The target is a SAP domain-containing protein from Bacillus.

Target sequence: MAENNQSLQTIEQKALRIFEINRQQAAAEEEKALLKNSIKSAMKENKITEHLLPLDGNSDLKISLNERKTKKVDKEELATDLGISTEAAGKKDVLIKKVEEGRLTHDQFLGYLYEETSEQVQVRKVNA

Starting nanobody binder, numbered sequentially along the chain: EVQLVESGGGLVQAGGSLRLSCVASGIIFGIFDMAWYRQPPGNERDWVATISGDTTSYADSVKGRFTVSRDNAKNTLYLQMNSLEPEDTATYYCWDGFEDIWGQGTLVTVSS

Predicted starting complex, target first:
Amino acid sequence: MAENNQSLQTIEQKALRIFEINRQQAAAEEEKALLKNSIKSAMKENKITEHLLPLDGNSDLKISLNERKTKKVDKEELATDLGISTEAAGKKDVLIKKVEEGRLTHDQFLGYLYEETSEQVQVRKVNA
Amino acid sequence: EVQLVESGGGLVQAGGSLRLSCVASGIIFGIFDMAWYRQPPGNERDWVATISGDTTSYADSVKGRFTVSRDNAKNTLYLQMNSLEPEDTATYYCWDGFEDIWGQGTLVTVSS
């Protein structure tokens, strides 16, 4: 009992440090998102799709605005039509079972898809 | 629960090719979004390629060199990488857009 207290305290200290790191990472990700949105607005207003910013030595930051196309599922409409929760409609195994049971055809599922086009800012360190 | 496992990374010389695989522990419904991302050393994770049903899209930096594909019978997503450059050095991640889950990554190192 007493000889394990040092090991438990070490585990606890490392766990607390991981928790703190996770909090810092979350805050940093939020700040990056805000900065990228600001950069995106500026790049669109100035009709820029790429810019190189000299860093230190032989490195540049490459700032680019890229188009990304993704297909999304209207989970709320799908859930309503199947009579299940929205959470259940977001699970592949639930949807596959509905297809196997004949309650959803493949063609009907395709009808719940919509295409989302977004512009995304990418900031990458590159060699000059 | 779905899990994603990437493989196929390694060391390759510039101009070379690699094929990455991402095996899902579960059924891939062949119209769900899946994507590849990469994290170069000292950089954030960047989008590389997406496959949505039969539609593919690519970041400008990899267009014409990389091809994303999938085999629904094997629950596997692929990334064929040709004409590799040192700047392609990164840890490559598989992403499932429907359940928003990530694999653990596979390291690709391209030497000059």

All structures and outcomes here are computed predictions, with no experiment behind them.

## Mutant 1: F32N and F98L

The binder's F32 in CDR1 becomes a polar asparagine, and F98 in CDR3 a smaller leucine. Neither has known contacts, because the starting design cannot be placed reliably on the target. Do these mutations strengthen the binder's hold?

Result: No, predicted binding gets weaker. The placement stays uncertain, so no contacts explain the loss. The starting design remains the incumbent.

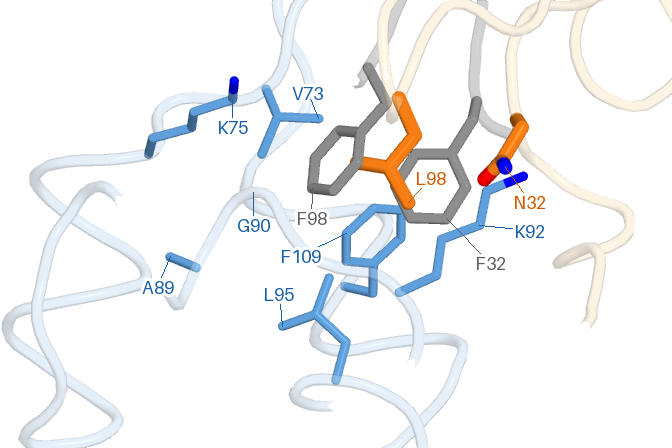
F32N and F98L near target V73, K75, K92, L95 and F109, with old side chains gray, new ones orange and target residues blue. In every panel, a dashed line is a polar contact in that particular model; the text counts only contacts that most of the models share.

## Mutant 2: I31R and E99L

I31R puts a positive charge in CDR1, while E99L takes a negative one from CDR3. Neither original residue has an established partner. Is the interaction likely to be reinforced?

Result: No, it is predicted to be undermined, and both mutations are dropped. Again, no dependable arrangement emerges to show why.

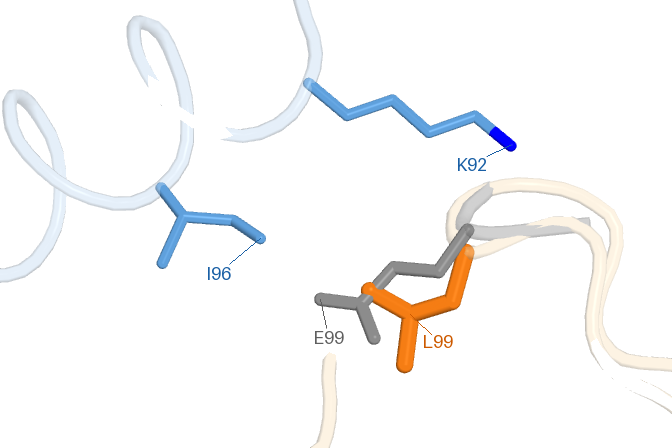
E99L near target K92 and I96, with the old binder overlaid on the new pose.

## Mutant 3: T55P and S57L

Two small CDR2 hydroxyl residues, their contacts still unknown, become a rigid proline and a hydrophobic leucine. What's the likely effect?

Result: No real change in predicted binding. The binder's position remains unresolved, and the incumbent stays.

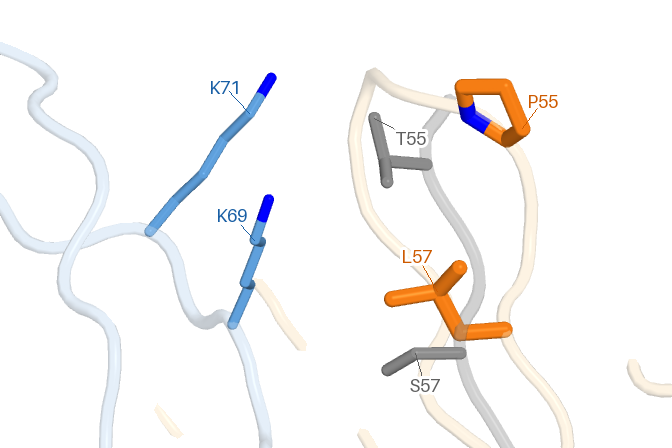
T55P and S57L beside target K69 and K71.

## Mutant 4: E99V

The binder's E99, with no assigned partner, becomes a short, branched valine. Does this tighten the hold on the target?

Result: No, computed binding weakens, and the mutation is discarded. This single change suggests that the glutamate is useful, though the model is too uncertain to show how.

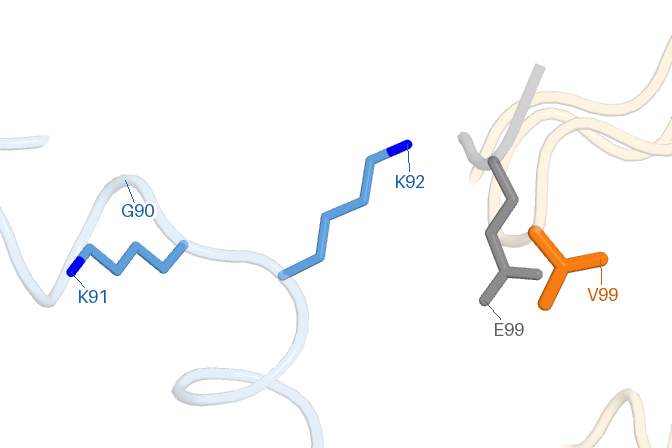
E99V near target G90, K91 and K92.

## Mutant 5: D33E and D96E

D33 in CDR1 and D96 in CDR3, neither with known contacts, each grow by one carbon while keeping their charge. Is the interaction likely to be reinforced?

Result: Yes, it is predicted to be reinforced, and this mutant becomes the incumbent. The binder now has a well-defined position. Its E33 forms salt bridges with R68 and K72 on a target strand, and both hydrogen-bonds to and rests against T70 between them. Its E96 lies against the target's helical K92 and pairs with that charge.

Longer side chains probably bring the acids within reach of these basic residues, but the gain cannot be divided between the mutations.

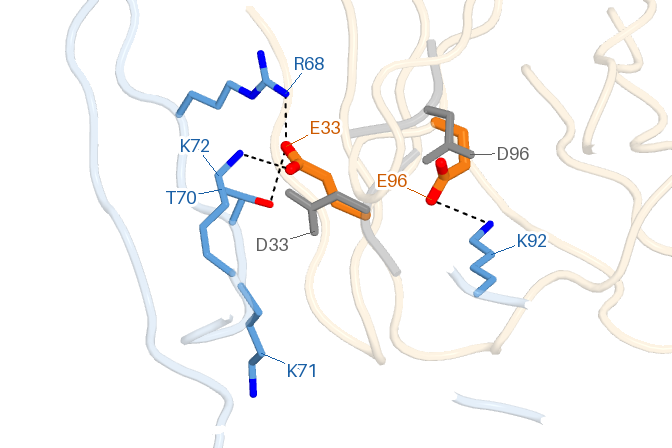
D33E and D96E with target R68, T70, K72 and K92.

## Mutant 6: S52D

The binder's S52 in CDR2 sits against target K71 and hydrogen-bonds to its backbone. What's the likely effect of putting a negatively charged aspartate here?

Result: A predicted loss in binding, so S52 stays. D52 makes a salt bridge with K71 but gives up the backbone bond. The binder's E33 picks up a bond to that backbone while losing its links to the T70 hydroxyl region and the K72 charge. Despite some new packing elsewhere, the added charge pair seems not to repay the disturbance to this polar network.

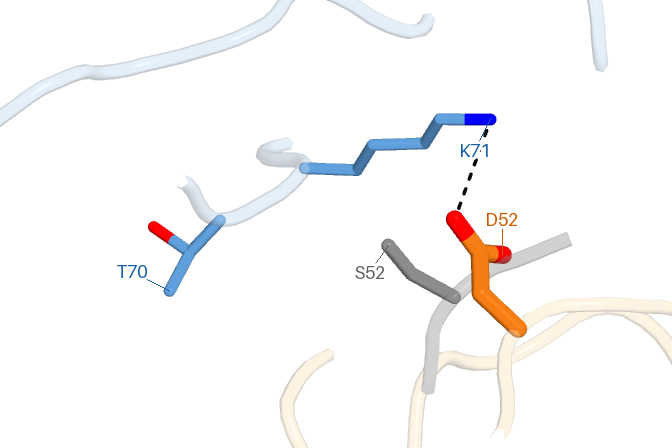
S52D beside target T70 and K71.

## Mutant 7: I28F

The binder's I28 in CDR1 makes no consistent contact with the target. Does a larger, aromatic phenylalanine strengthen the hold?

Result: Yes, predicted binding becomes much stronger, and this is the new incumbent. F28 nestles against the target's loop residue L104 and helical H106 and F109. Nearby, binder I27 gains contact with target V99, and binder I31 with target H106, although binder E96 no longer rests on K92.

The broad ring probably reaches a hydrophobic and aromatic patch that isoleucine cannot fill, helping seat its CDR1 neighbors too.

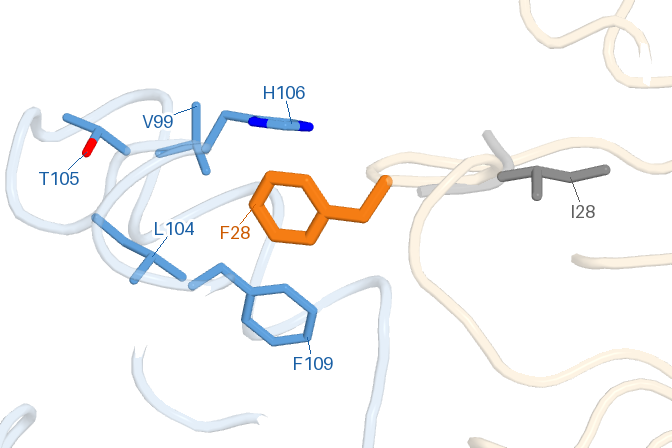
I28F among target V99, L104, H106 and F109, with the old binder overlaid on the new pose.

## Mutant 8: F98V

The binder's F98 lies among target V73, K75, G90, K91, K92 and L95, and its backbone hydrogen-bonds to K75. Is the interaction likely to be reinforced by a compact valine?

Result: No, it is predicted to be badly undermined, and F98 is kept. The binder can no longer be positioned with confidence. Valine is hydrophobic too, but is probably too small to span this hollow of nonpolar groups and lysine stems.

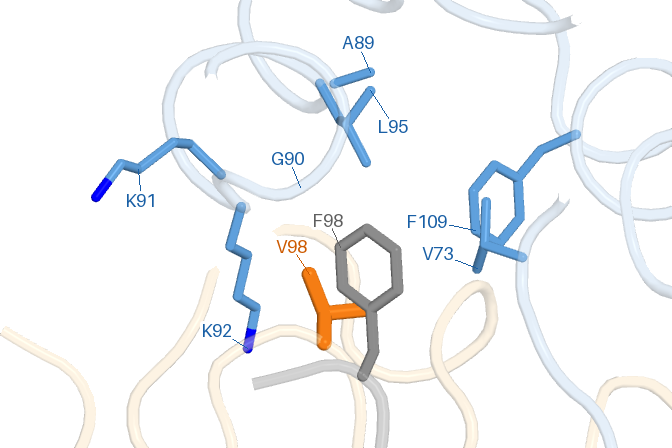
F98V among target V73, G90, K91, K92 and L95.

## Mutant 9: E99L

The binder's E99 leans on target K92 and hydrogen-bonds to its backbone. What's the likely effect of leucine, this time as the only mutation?

Result: A large predicted loss in binding, with no reliable placement left. The incumbent stands. Leucine offers similar bulk, but its side chain cannot accept a hydrogen bond or complement the nearby lysine's charge. That may also explain the earlier result with valine.

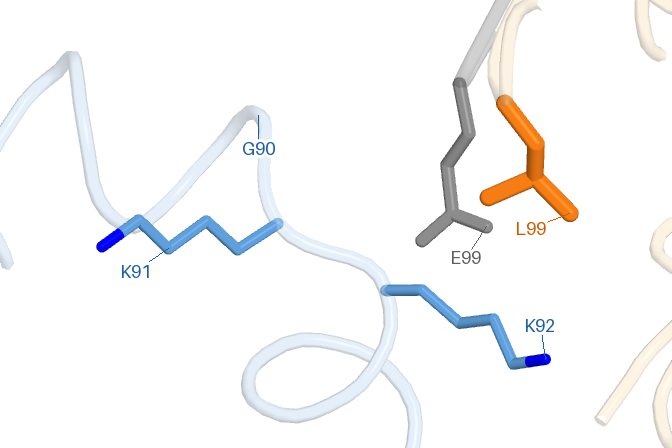
E99L beside target G90, K91 and K92.

## Mutant 10: F28K

The binder's F28 rests on target L104, H106 and F109. Does a flexible, positively charged lysine improve the hold?

Result: No, modelled binding gets much weaker, so F28 stays. K28 only grazes target I96, and binder I27 shifts from target V99 to K92. Lysine has length but no flat face, and its charged tip is probably unwelcome in this largely nonpolar patch.

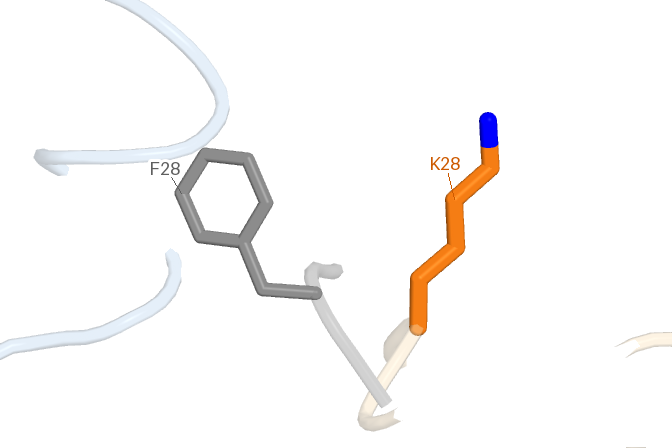
F28K, with the old binder overlaid on the new pose and no target residue close enough to draw.

## Mutant 11: G53F

The binder's G53 in CDR2 has no side chain and no lasting contact with the target. Is the interaction likely to be reinforced by phenylalanine?

Result: Yes, the prediction improves, and this mutant takes over as the incumbent. F53 covers the target's helical L110 and strand residue L113. Binder F28 also extends to target V99 and T105, and binder S57 gains a hydrogen bond to the backbone of target E67. The ring likely buries leucine surface that glycine leaves open, enlarging the hydrophobic interface.

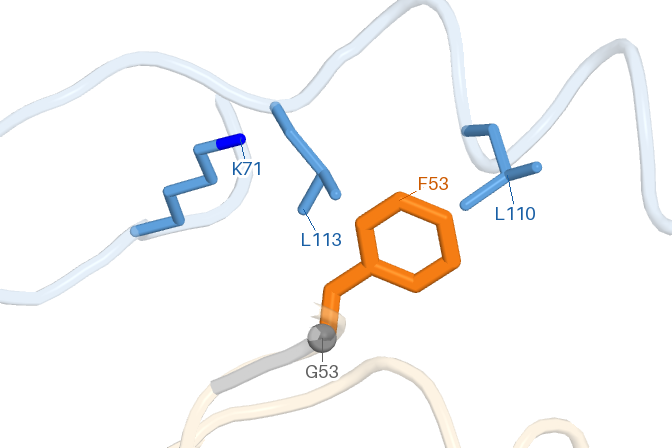
G53F with target K71, L110 and L113.

## Mutant 12: F98M

The binder's F98 still occupies the hollow lined by target V73, K75, G90, K91, K92 and L95. What's the likely effect of a long, flexible methionine?

Result: A steep fall in predicted binding, and the mutation is set aside. M98 keeps only the contact with G90. In CDR1, I27 parts from target I96 and V99, and F28 from target V99. Since valine also fares poorly, this site seems to need the ring's breadth and rigidity as well as its hydrophobicity.

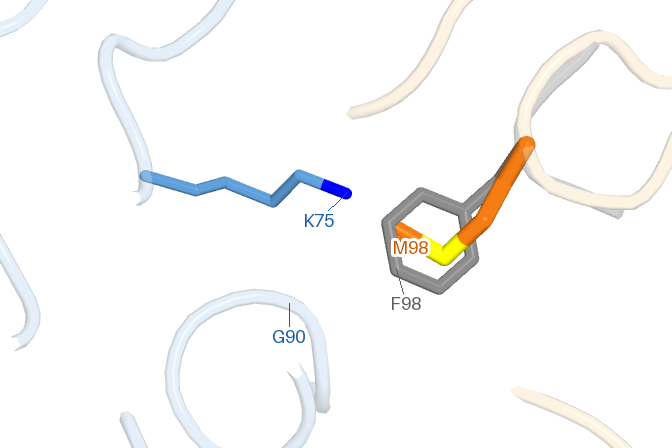
F98M near target K75 and G90, with the old binder overlaid on the new pose.

## Mutant 13: E33D and E99L

The binder's E33, which engages target R68, T70 and K72, shortens to aspartate. Its E99, which contacts target K92, becomes leucine. Do these mutations strengthen the hold?

Result: No, predicted binding drops sharply and the placement becomes uncertain. Neither is carried forward. Aspartate may be too short, but E99L alone already causes a large predicted loss, so the cost of E33D cannot be separated out.

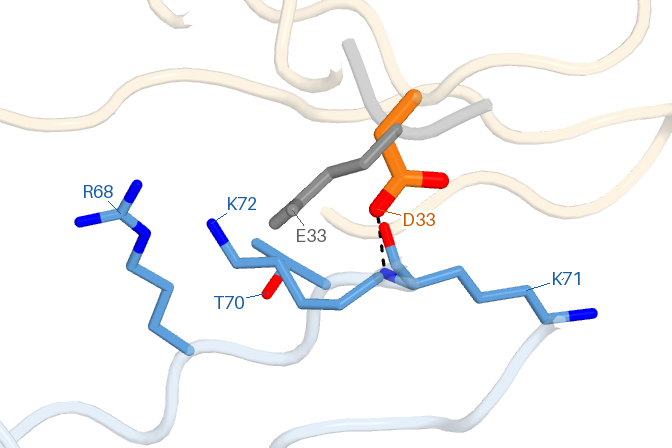
E33D facing target R68, T70, K71 and K72.

## Mutant 14: E33T

The binder's E33 pairs with target R68 and K72 and hydrogen-bonds to T70. Is the interaction likely to be reinforced by a short, neutral threonine?

Result: No, it is predicted to suffer greatly, and E33 stays. T33 still touches T70 and finds a hydrogen bond to the K71 backbone, but the salt bridges vanish. CDR2 loosens too: S52 loses its bond to target T70, T55 its contact with K69, and S57 its bond to the E67 backbone. Glutamate's charge and reach probably help hold both loops against this strand.

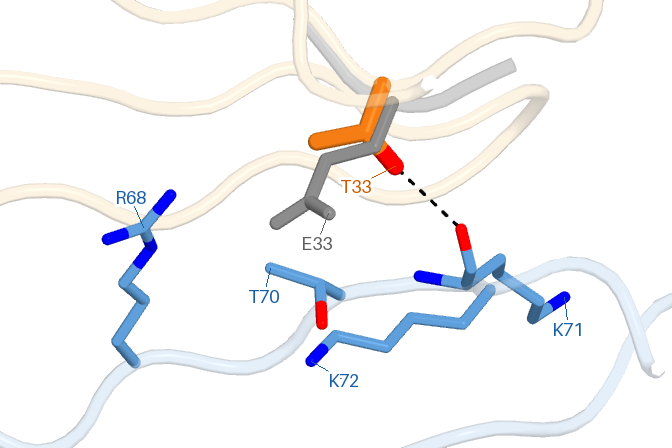
E33T facing target R68, T70, K71 and K72.

## Mutant 15: F32V

The binder's F32 rests against target K92. What's the likely effect of trimming it to valine?

Result: No real change in predicted binding, so the incumbent keeps F32. V32 touches target F109 instead, while binder F28 loses contact with target V99 and T105. The exchanges apparently balance, suggesting that a ring is optional here.

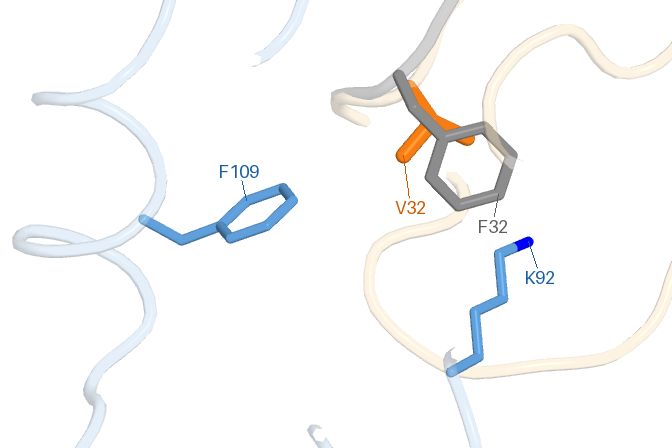
F32V near target K92 and F109.

## Mutant 16: F28I

The binder's F28 now contacts target L95, V99, L104, T105, H106 and F109. Does returning it to isoleucine strengthen the hold?

Result: No, predicted binding gets weaker, and F28 is retained. I28 merely brushes L95, binder I27 loses target V99, and binder S57 loses its bond to the E67 backbone. New salt bridges, from binder D46 to target R124 and binder E99 to target K92, apparently cannot make up for the ring's packing.

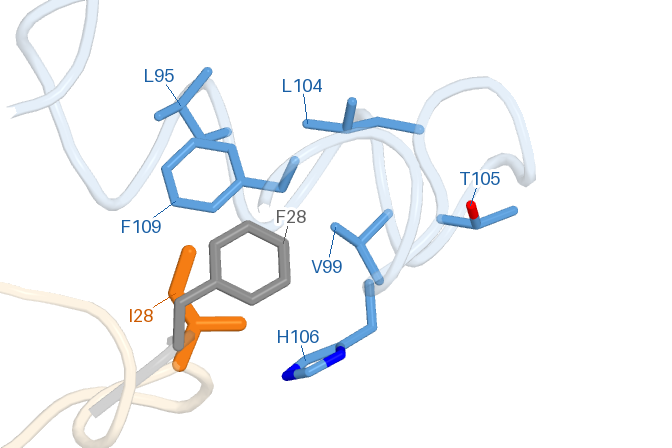
F28I near target L95, V99, L104, H106 and F109.

## The final design

The best design is mutant 11, which carries I28F, D33E, G53F and D96E. It has a confidently modelled interface and is predicted to bind far better than the start.

Final sequence: EVQLVESGGGLVQAGGSLRLSCVASGIFFGIFEMAWYRQPPGNERDWVATISFDTTSYADSVKGRFTVSRDNAKNTLYLQMNSLEPEDTATYYCWEGFEDIWGQGTLVTVSS

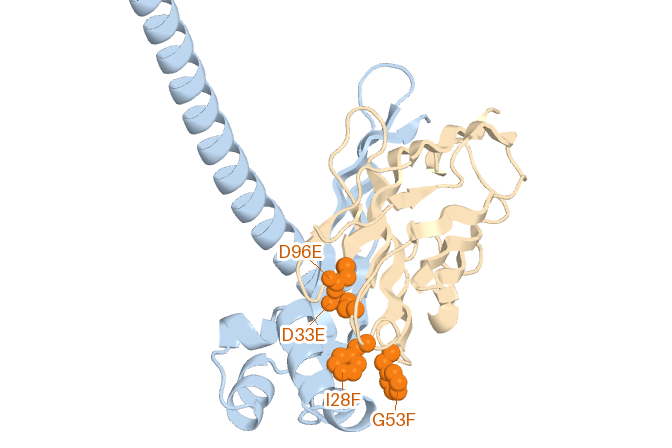
The final complex, with the target pale blue, the binder pale orange and the side chains that differ from the start as orange spheres.

## What this target wants

The predictions favor aromatic rings at three binder positions. F28 fills the target patch around V99, L104, H106 and F109, flanked by binder I27 and I31. F53 covers target L110 and L113, and F98 occupies the hollow between target V73, K75, K92 and L95.

They also favor well-placed acids. Binder E33 spans the target's R68, T70 and K72, and E99 meets the K92 backbone. E96 pairs with the K92 charge, though its contribution is never tested alone. Beside E33, the small, neutral S52 supports the hydrogen bonding along the target strand. Framework contacts, including binder W47 against target N66, E67 and R68, and binder E44 with target K32 and K36, appear in the model but are untested.

Binder position 32 tolerates valine. The predictions argue against giving up the rings at 28 or 98, removing the charge at 33, making 99 hydrophobic, or putting aspartate at 52, even though it adds a salt bridge.